# An antibody Fv against an Mrr endonuclease domain

The binder covers a largely helical face of a type IV restriction endonuclease Mrr domain-containing protein from Eubacteriales, where hydrophobic side chains are bordered by polar and charged ones.

Target: MYQFIRRLCTLYYLHMTMKRIDKLSGRAFERYLTIQFRHLGYRVKLTSYSHDYGADLVLRKWGKKTVVQAKRYERNVGIAAVQEVVGSIAYYKADNAMVVTNSNFTKSARNLAHRNEVELWGRKEIQKKFHIK

Starting Fv: VH: DVQLQESGPSLVKPSQTLSLTCSVTGDSISNGFWSWIRKFPGNRLEYMGYVSGRGTTYYNPSLKSRISITRDTSKNQYYLDLNSVTTEDTATYYCANERGDYWGQGTLVTVSA VL: DIVLTQSPATLSVTPGNSVSLSCRASQSIRSVLHWYQQKSHESPRLLIKYADTRESGIPSRFRGRGRGTRFRLSINSVETEDFGMYFCQQSRRYPFTFGGGTKLEIK

In silico complex, binder last:
Amino acid sequence: MYQFIRRLCTLYYLHMTMKRIDKLSGRAFERYLTIQFRHLGYRVKLTSYSHDYGADLVLRKWGKKTVVQAKRYERNVGIAAVQEVVGSIAYYKADNAMVVTNSNFTKSARNLAHRNEVELWGRKEIQKKFHIK
Amino acid sequence: DVQLQESGPSLVKPSQTLSLTCSVTGDSISNGFWSWIRKFPGNRLEYMGYVSGRGTTYYNPSLKSRISITRDTSKNQYYLDLNSVTTEDTATYYCANERGDYWGQGTLVTVSA
Amino acid sequence: DIVLTQSPATLSVTPGNSVSLSCRASQSIRSVLHWYQQKSHESPRLLIKYADTRESGIPSRFRGRGRGTRFRLSINSVETEDFGMYFCQQSRRYPFTFGGGTKLEIK
């Protein structure tokens, strides 16, 4: 019974429309990403309210650790998000870093991400990766 | 506006413990990472370690068994204890947030008999 | 530990001329390299973060560039207030480390 209800909640999150995702709170967006990355085969740890400059999620797959900054924004994500996730690499001893948003990135954010090998998933990328309608 | 200020003794005898306080105003130390850095004669800077607002710590392995960094969130202060000092620990000691955009004024600590 | 090597150790310049300071890392630090200025009897002042992003209030004559292991700080048209020590610092891996510094002095 409990496990069945949990499975139904997971299916609800996996099938969210982009319109619904755009209305999530920042915390709900982090939970959404947790479910989506788990569906993609990652082990996911939600770091929550770390003022620790950081990462909102820590992903693990194939012995690699990825720190993720999650931004649910109405406007483009600026370089601050990229700086935060890069700054967290040392703390988490991460191999990789990402910023994931329902929105897009400024040119300065994309440039900094390229130089620091930070993977950026904007609106189009999450629609493709998570199969969102 | 965030301000950090070091306080403590300016002279410490060899083998004693060097103890410093960093007082923080304009932000709560309950959030973020709060570091100690020292500058030796000759302009060499050394990162000593941090305490987070949640009380987690990191210590430079070069200091590992001698260093302790603690905090008191009710006083909005964090502390450096460096045990068993020698004259080689003579330096100017700075408190700073880990991002490096706020530094204290620095305090010279001389270790001398 | 990641070693940062700064060169030159001392750089003499006439105000109005431009200079470039070098910082080299012993292993790749991506662009996680920051530049500080320290004048006599002052605390370090953050100038540039993440290799090329100026901190708020820093004049545009300060420019950083680099990635991987090679980094430079350029100062166009040096002003008298710019003389002092310059340090690079990495925060890619603990412990964070600083370069040995470049002293910028009047020629």

Heavy- and light-chain residues carry the prefixes H: and L:, target residues have none, and numbering runs sequentially along each chain. The light chain lies across V86, I89 and A90 and reaches R115, N116 and E117, while the heavy chain meets Y53 and Y91. Each design is compared with the parent, the best one so far. However reasonable they look, all structures and binding effects here are computed, and none is measured.

## Design 1

The swaps are H:Y50F + H:R54E + H:T56Y + L:V32Y. H:Y50 rests on Y91, H:R54 on S50 and L:V32 on V86, while H:T56 has no consistent partner. The modelled interface deteriorates sharply, leaving no reliable pose. Tyrosine may be too big beside V86, but the swaps cannot be judged separately.

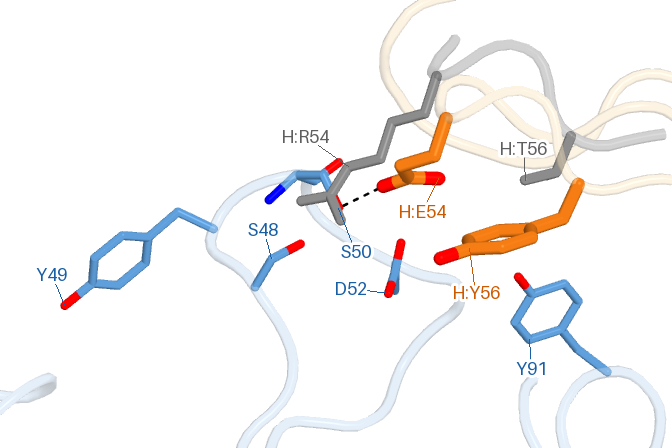
H:R54E and H:T56Y near S50, D52 and Y91, with old side chains gray, new ones orange and target residues blue. In every panel, a dashed line is a polar contact in that particular model; a bond that most other predictions lack is treated as absent in the text.

## Design 2

L:S31A removes the hydroxyl from a CDR-L1 residue whose backbone hydrogen-bonds to N116. The swap is predicted to boost binding, and this becomes the parent. The bond survives, since it needs no side chain, and L:R67 now leans on R115. A methyl may simply sit more comfortably against this helix.

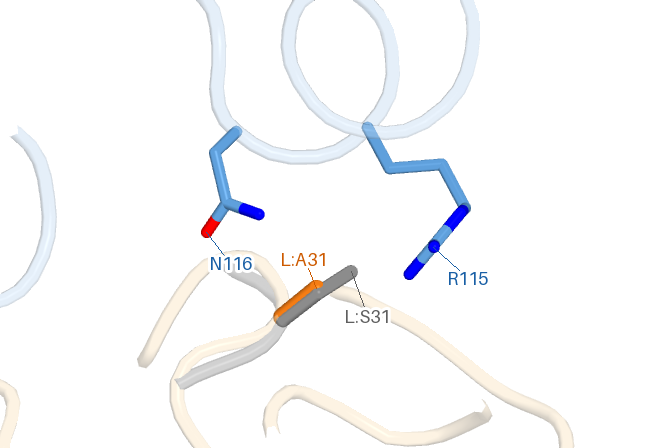
L:S31A beside R115 and N116.

## Design 3

H:G32W + H:R54N + L:R30N + L:Y50I alters both chains. H:G32 has no stable contact, and H:R54 touches S50. L:R30 forms a salt bridge with E117 and hydrogen-bonds to the backbone of D95 and N116. L:Y50 covers Q83, V86 and L112, bonding to Q83's backbone and, through its own, to R115.

Predicted binding falls steeply, and no dependable pose emerges. Replacing the two well-connected light-chain residues is the likeliest cause.

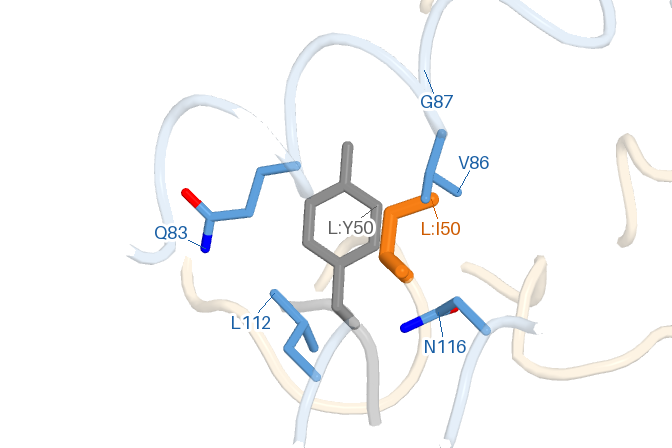
L:Y50I among Q83, V86, G87 and L112.

## Design 4

H:R54E + L:Y50V replaces the arginine at S50 and the tyrosine over Q83, V86 and L112. The modelled interface deteriorates badly, with no convincing placement. Valine lacks the ring's reach and hydroxyl, though the charge reversal could also contribute.

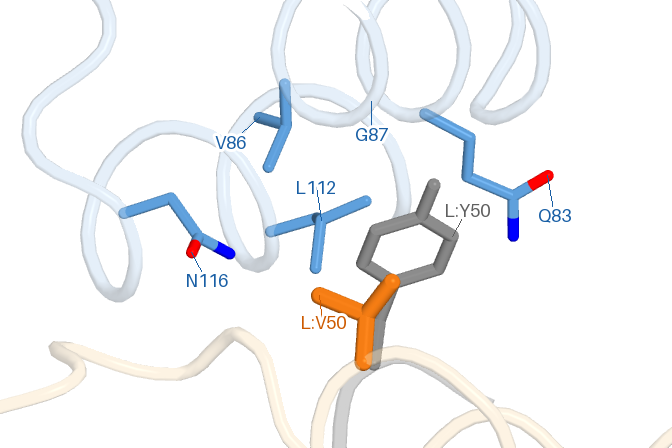
L:Y50V, laid onto the parent's pose, near Q83, V86 and L112.

## Design 5

H:F33K puts lysine in place of a CDR-H1 ring lying against D52, Y53 and Y91. This is predicted to diminish binding. The lysine hydrogen-bonds to D52's backbone and still meets D52 and Y91, but it gives up Y53, and H:Y50 loses Y91. The new bond apparently does not repay the lost aromatic packing.

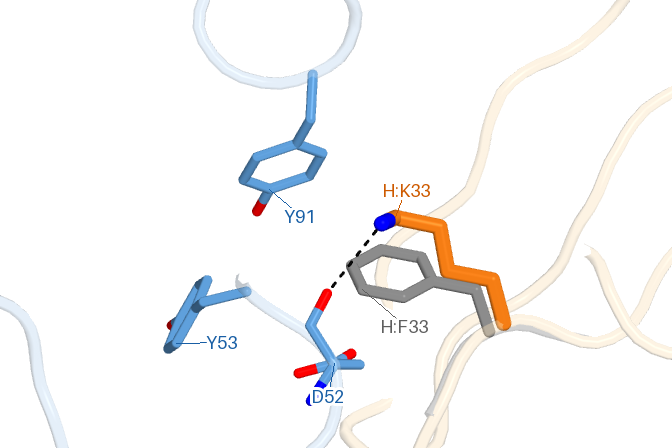
H:F33K with D52, Y53 and Y91.

## Design 6

H:N31L + H:F33D changes an asparagine with no regular partner and the same ring at D52, Y53 and Y91. A large loss of binding is predicted, and the pose becomes uncertain. Aspartate offers the tyrosines little surface and may repel D52, although its effect is not isolated.

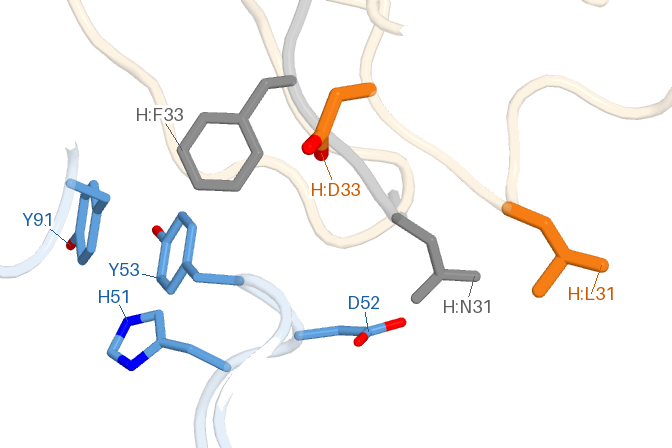
H:F33D and H:N31L near H51, D52, Y53 and Y91.

## Design 7

L:R30Q + L:A31L replaces the arginine engaging D95, N116 and E117, and the alanine bonded to N116. The modelled interface deteriorates markedly. Glutamine only grazes N116 and E117, while leucine rests on N116 without the backbone bond. L:T53 gains a hydrogen bond to Q83, and H:R54 leaves S50. The loss of CDR-L1's polar network probably dominates.

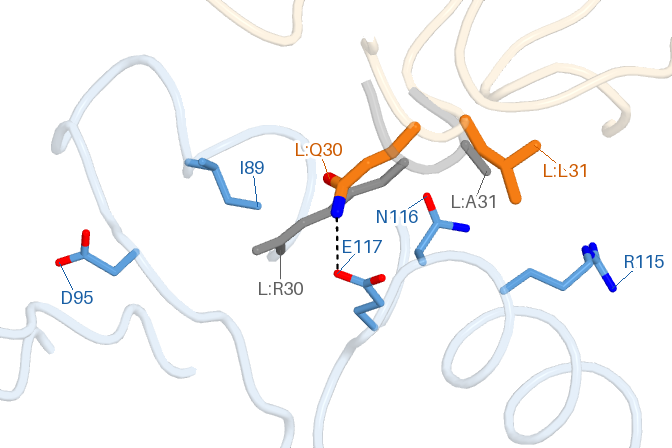
L:R30Q and L:A31L near D95, R115, N116 and E117.

## Design 8

L:R92G strips away a CDR-L3 side chain that only brushes I89, A90 and A94. The swap is predicted to diminish binding. Glycine keeps a faint contact with A90, while L:R30 picks up I89 and L:D52 packs against R115. These contacts hardly explain the decline; glycine may loosen the loop.

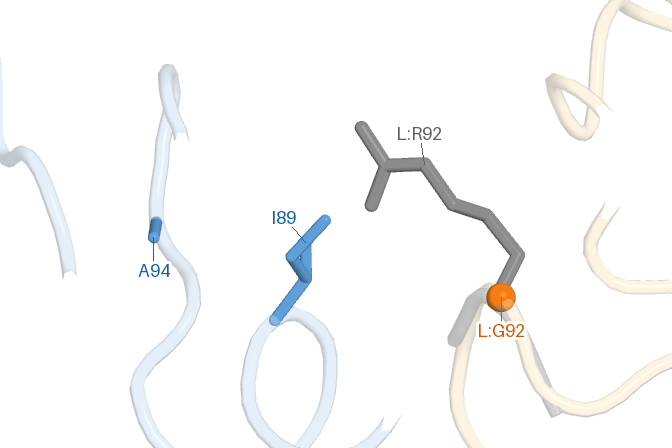
L:R92G near I89 and A94.

## Design 9

L:Y50R exchanges the CDR-L2 tyrosine spanning Q83, V86 and L112 for arginine. With this swap alone, the modelled interface deteriorates severely and no trustworthy pose remains. The partly hydrophobic patch seems to favor a broad, neutral ring over a flexible cation.

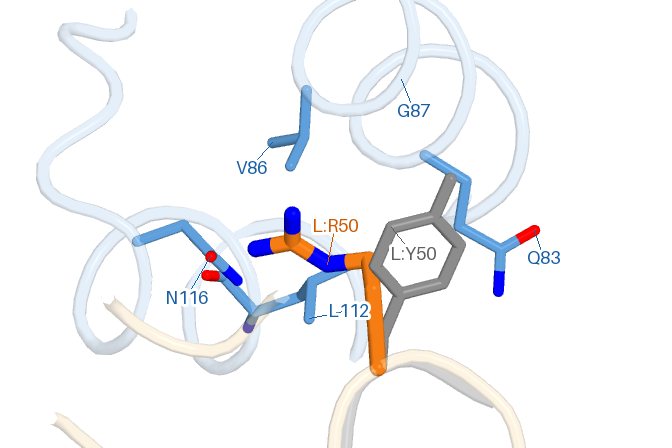
L:Y50R, laid onto the parent's pose, near Q83, V86 and L112.

## Design 10

The swaps are H:N31F + H:R54W + L:Y50L + L:R93W. H:N31 lacks a steady partner, H:R54 meets S50, L:Y50 covers Q83, V86 and L112, and L:R93 skims A90. Together they are predicted to diminish binding greatly, and the pose is unresolved. This fits a need for tyrosine at L:50, but the added aromatics confound the comparison.

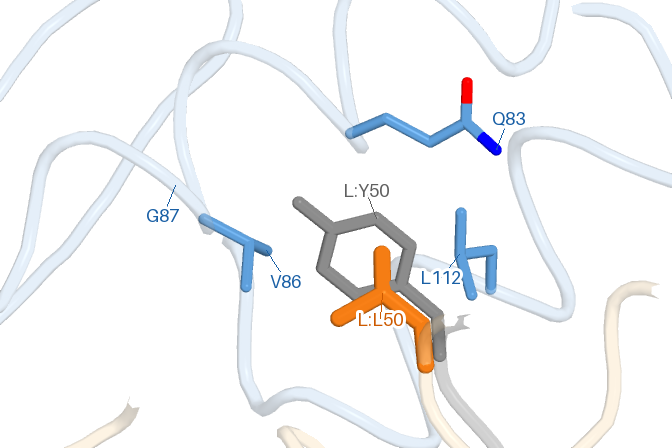
L:Y50L beside Q83, V86, G87 and L112.

## Design 11

H:G32M + L:A31Q + L:K49Y + L:Y94V includes a framework position, L:K49, which just reaches Q83. H:G32 has no lasting contact, L:A31 bonds to N116, and L:Y94 lies on A90 and Y91. The modelled interface deteriorates drastically, giving no credible pose. Crowding at L:31 or too short a side chain at L:94 could each contribute.

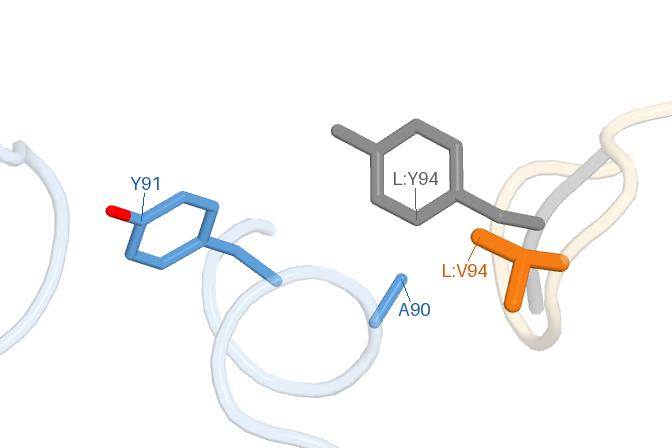
L:Y94V, laid onto the parent's pose, beside A90 and Y91.

## Design 12

L:S91F enlarges a serine in marginal contact with A90. Predicted binding drops heavily, and the Fv cannot be placed reliably. So slight a contact does not account for this; the ring may disturb the packing of CDR-L3 itself.

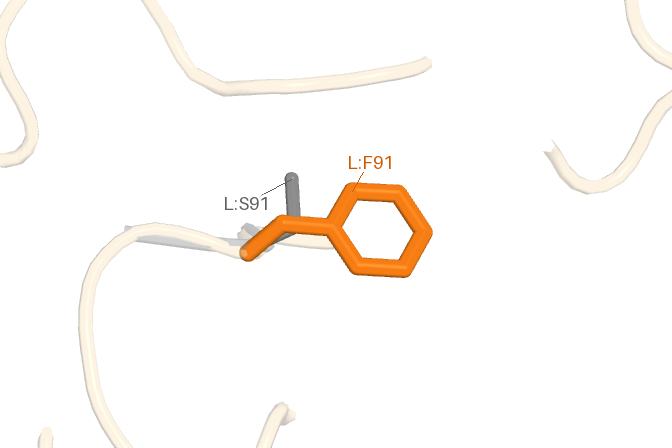
L:S91F, laid onto the parent's pose, with no target residue close enough to draw.

## Design 13

H:N31I + H:F33K changes the unpartnered asparagine and the phenylalanine against D52, Y53 and Y91. The modelled interface deteriorates. Isoleucine scarcely reaches D52, lysine retains only Y91, and H:R54 loses S50. L:R30 gains I89 and a bond to E117's backbone, but as in design 5, the missing ring probably matters more.

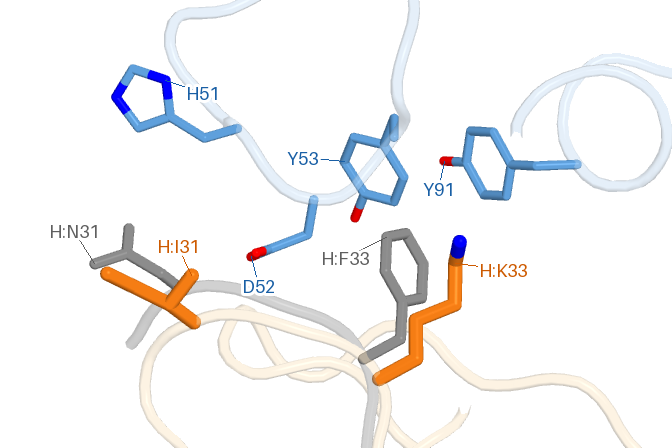
H:F33K and H:N31I near H51, D52, Y53 and Y91.

## Design 14

L:V32I + L:T53L enlarges the valine on V86 and a threonine just within reach of I79 and Q83. The pair is predicted to boost binding and is carried into the new parent.

Isoleucine keeps V86, and leucine packs against I79 and L112. L:R30 adds packing with I89 and E117 and a bond to E117's backbone, while L:R67 leaves R115. Better hydrophobic coverage is a plausible reason, though neither swap is tested alone.

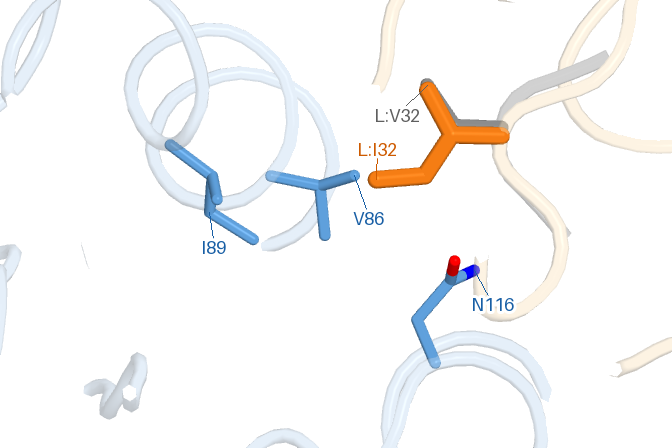
L:V32I near V86, I89 and N116.

## Design 15

L:Y94W widens the ring resting on A90 and Y91. The modelled interface deteriorates substantially. Tryptophan loses Y91 and only skims A90; L:F96 gains A90, but L:R30 stops packing on E117. The indole seems too bulky to settle here.

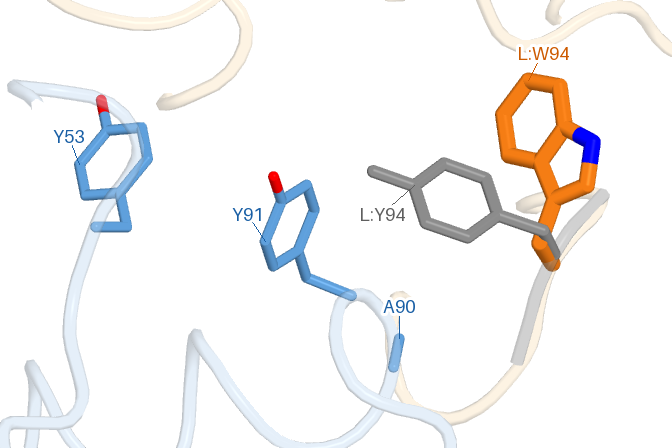
L:Y94W with Y53, A90 and Y91.

## Design 16

L:Y94Q + L:F96R replaces that same tyrosine on A90 and Y91, along with a phenylalanine grazing A90. These swaps are predicted to diminish binding strongly. Glutamine hardly meets A90, arginine finds no stable partner, and L:R30 loses its recent gains at I89 and E117. Polar side chains probably suit this nonpolar spot poorly.

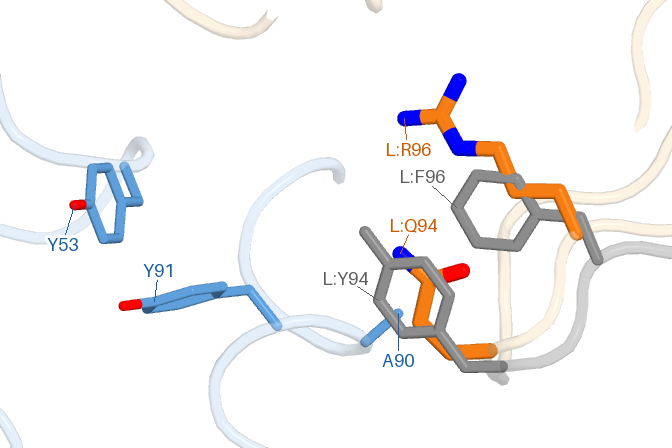
L:Y94Q and L:F96R near Y53, A90 and Y91.

## Design 17

The swaps are H:N31S + H:T56S + L:R92Y + L:Y94L. Neither heavy-chain residue has a consistent contact, while L:R92 now lies on I89 and L:Y94 on A90 and Y91. The modelled interface improves, and all four swaps are kept.

The serines remain unengaged, L:Y92 holds I89, and L:L94 holds A90 and Y91. L:F96 now packs on A90 and Y91 too, and L:R93 hydrogen-bonds to A94's backbone. Meanwhile H:F33 loses Y53, and L:R30 loses I89 and its bond to E117's backbone. Leucine may let CDR-L3 seat more closely, but no single swap can take the credit.

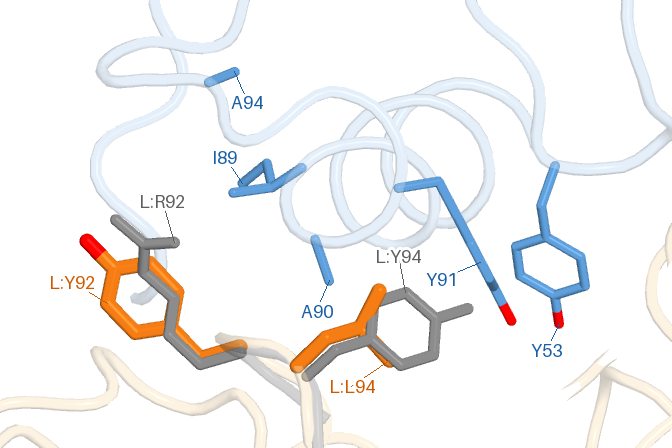
L:Y94L and L:R92Y near I89, A90, Y91 and A94.

## What this target wants

Design 17 is the best overall, with a confidently modelled interface and far better predicted binding than the start. It carries H:N31S + H:T56S + L:S31A + L:V32I + L:T53L + L:R92Y + L:Y94L.

Final Fv: VH: DVQLQESGPSLVKPSQTLSLTCSVTGDSISSGFWSWIRKFPGNRLEYMGYVSGRGSTYYNPSLKSRISITRDTSKNQYYLDLNSVTTEDTATYYCANERGDYWGQGTLVTVSA VL: DIVLTQSPATLSVTPGNSVSLSCRASQSIRAILHWYQQKSHESPRLLIKYADLRESGIPSRFRGRGRGTRFRLSINSVETEDFGMYFCQQSYRLPFTFGGGTKLEIK

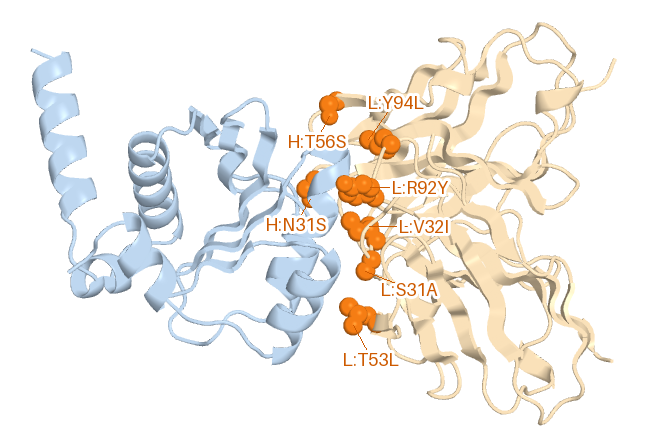
The final complex, with the target pale blue, the binder pale orange and side chains that differ from the start as orange spheres.

The predictions favor a light chain that covers the helical face with closely fitting hydrophobic groups: tyrosine at L:50 over Q83, V86 and L112, isoleucine at L:32 on V86, and leucine at L:53 on I79 and L112. In CDR-L3, they favor tyrosine at L:92 on I89, with leucine or tyrosine at L:94 and phenylalanine at L:96 against A90 and Y91. On the heavy chain, the rings of H:F33 and H:Y50 also meet Y91.

At the polar edge, the favored arrangement keeps arginine at L:30 for E117 and the nearby backbone, a small alanine at L:31 beside N116, and L:D52 paired with R115.

The clearest things to avoid, from single swaps, are a positive charge at L:50 or H:33, a large ring at L:91, tryptophan at L:94 and glycine at L:92. Combined swaps also argue, less firmly, against aliphatic residues at L:50, bulk at L:31 and polar residues at L:94 and L:96.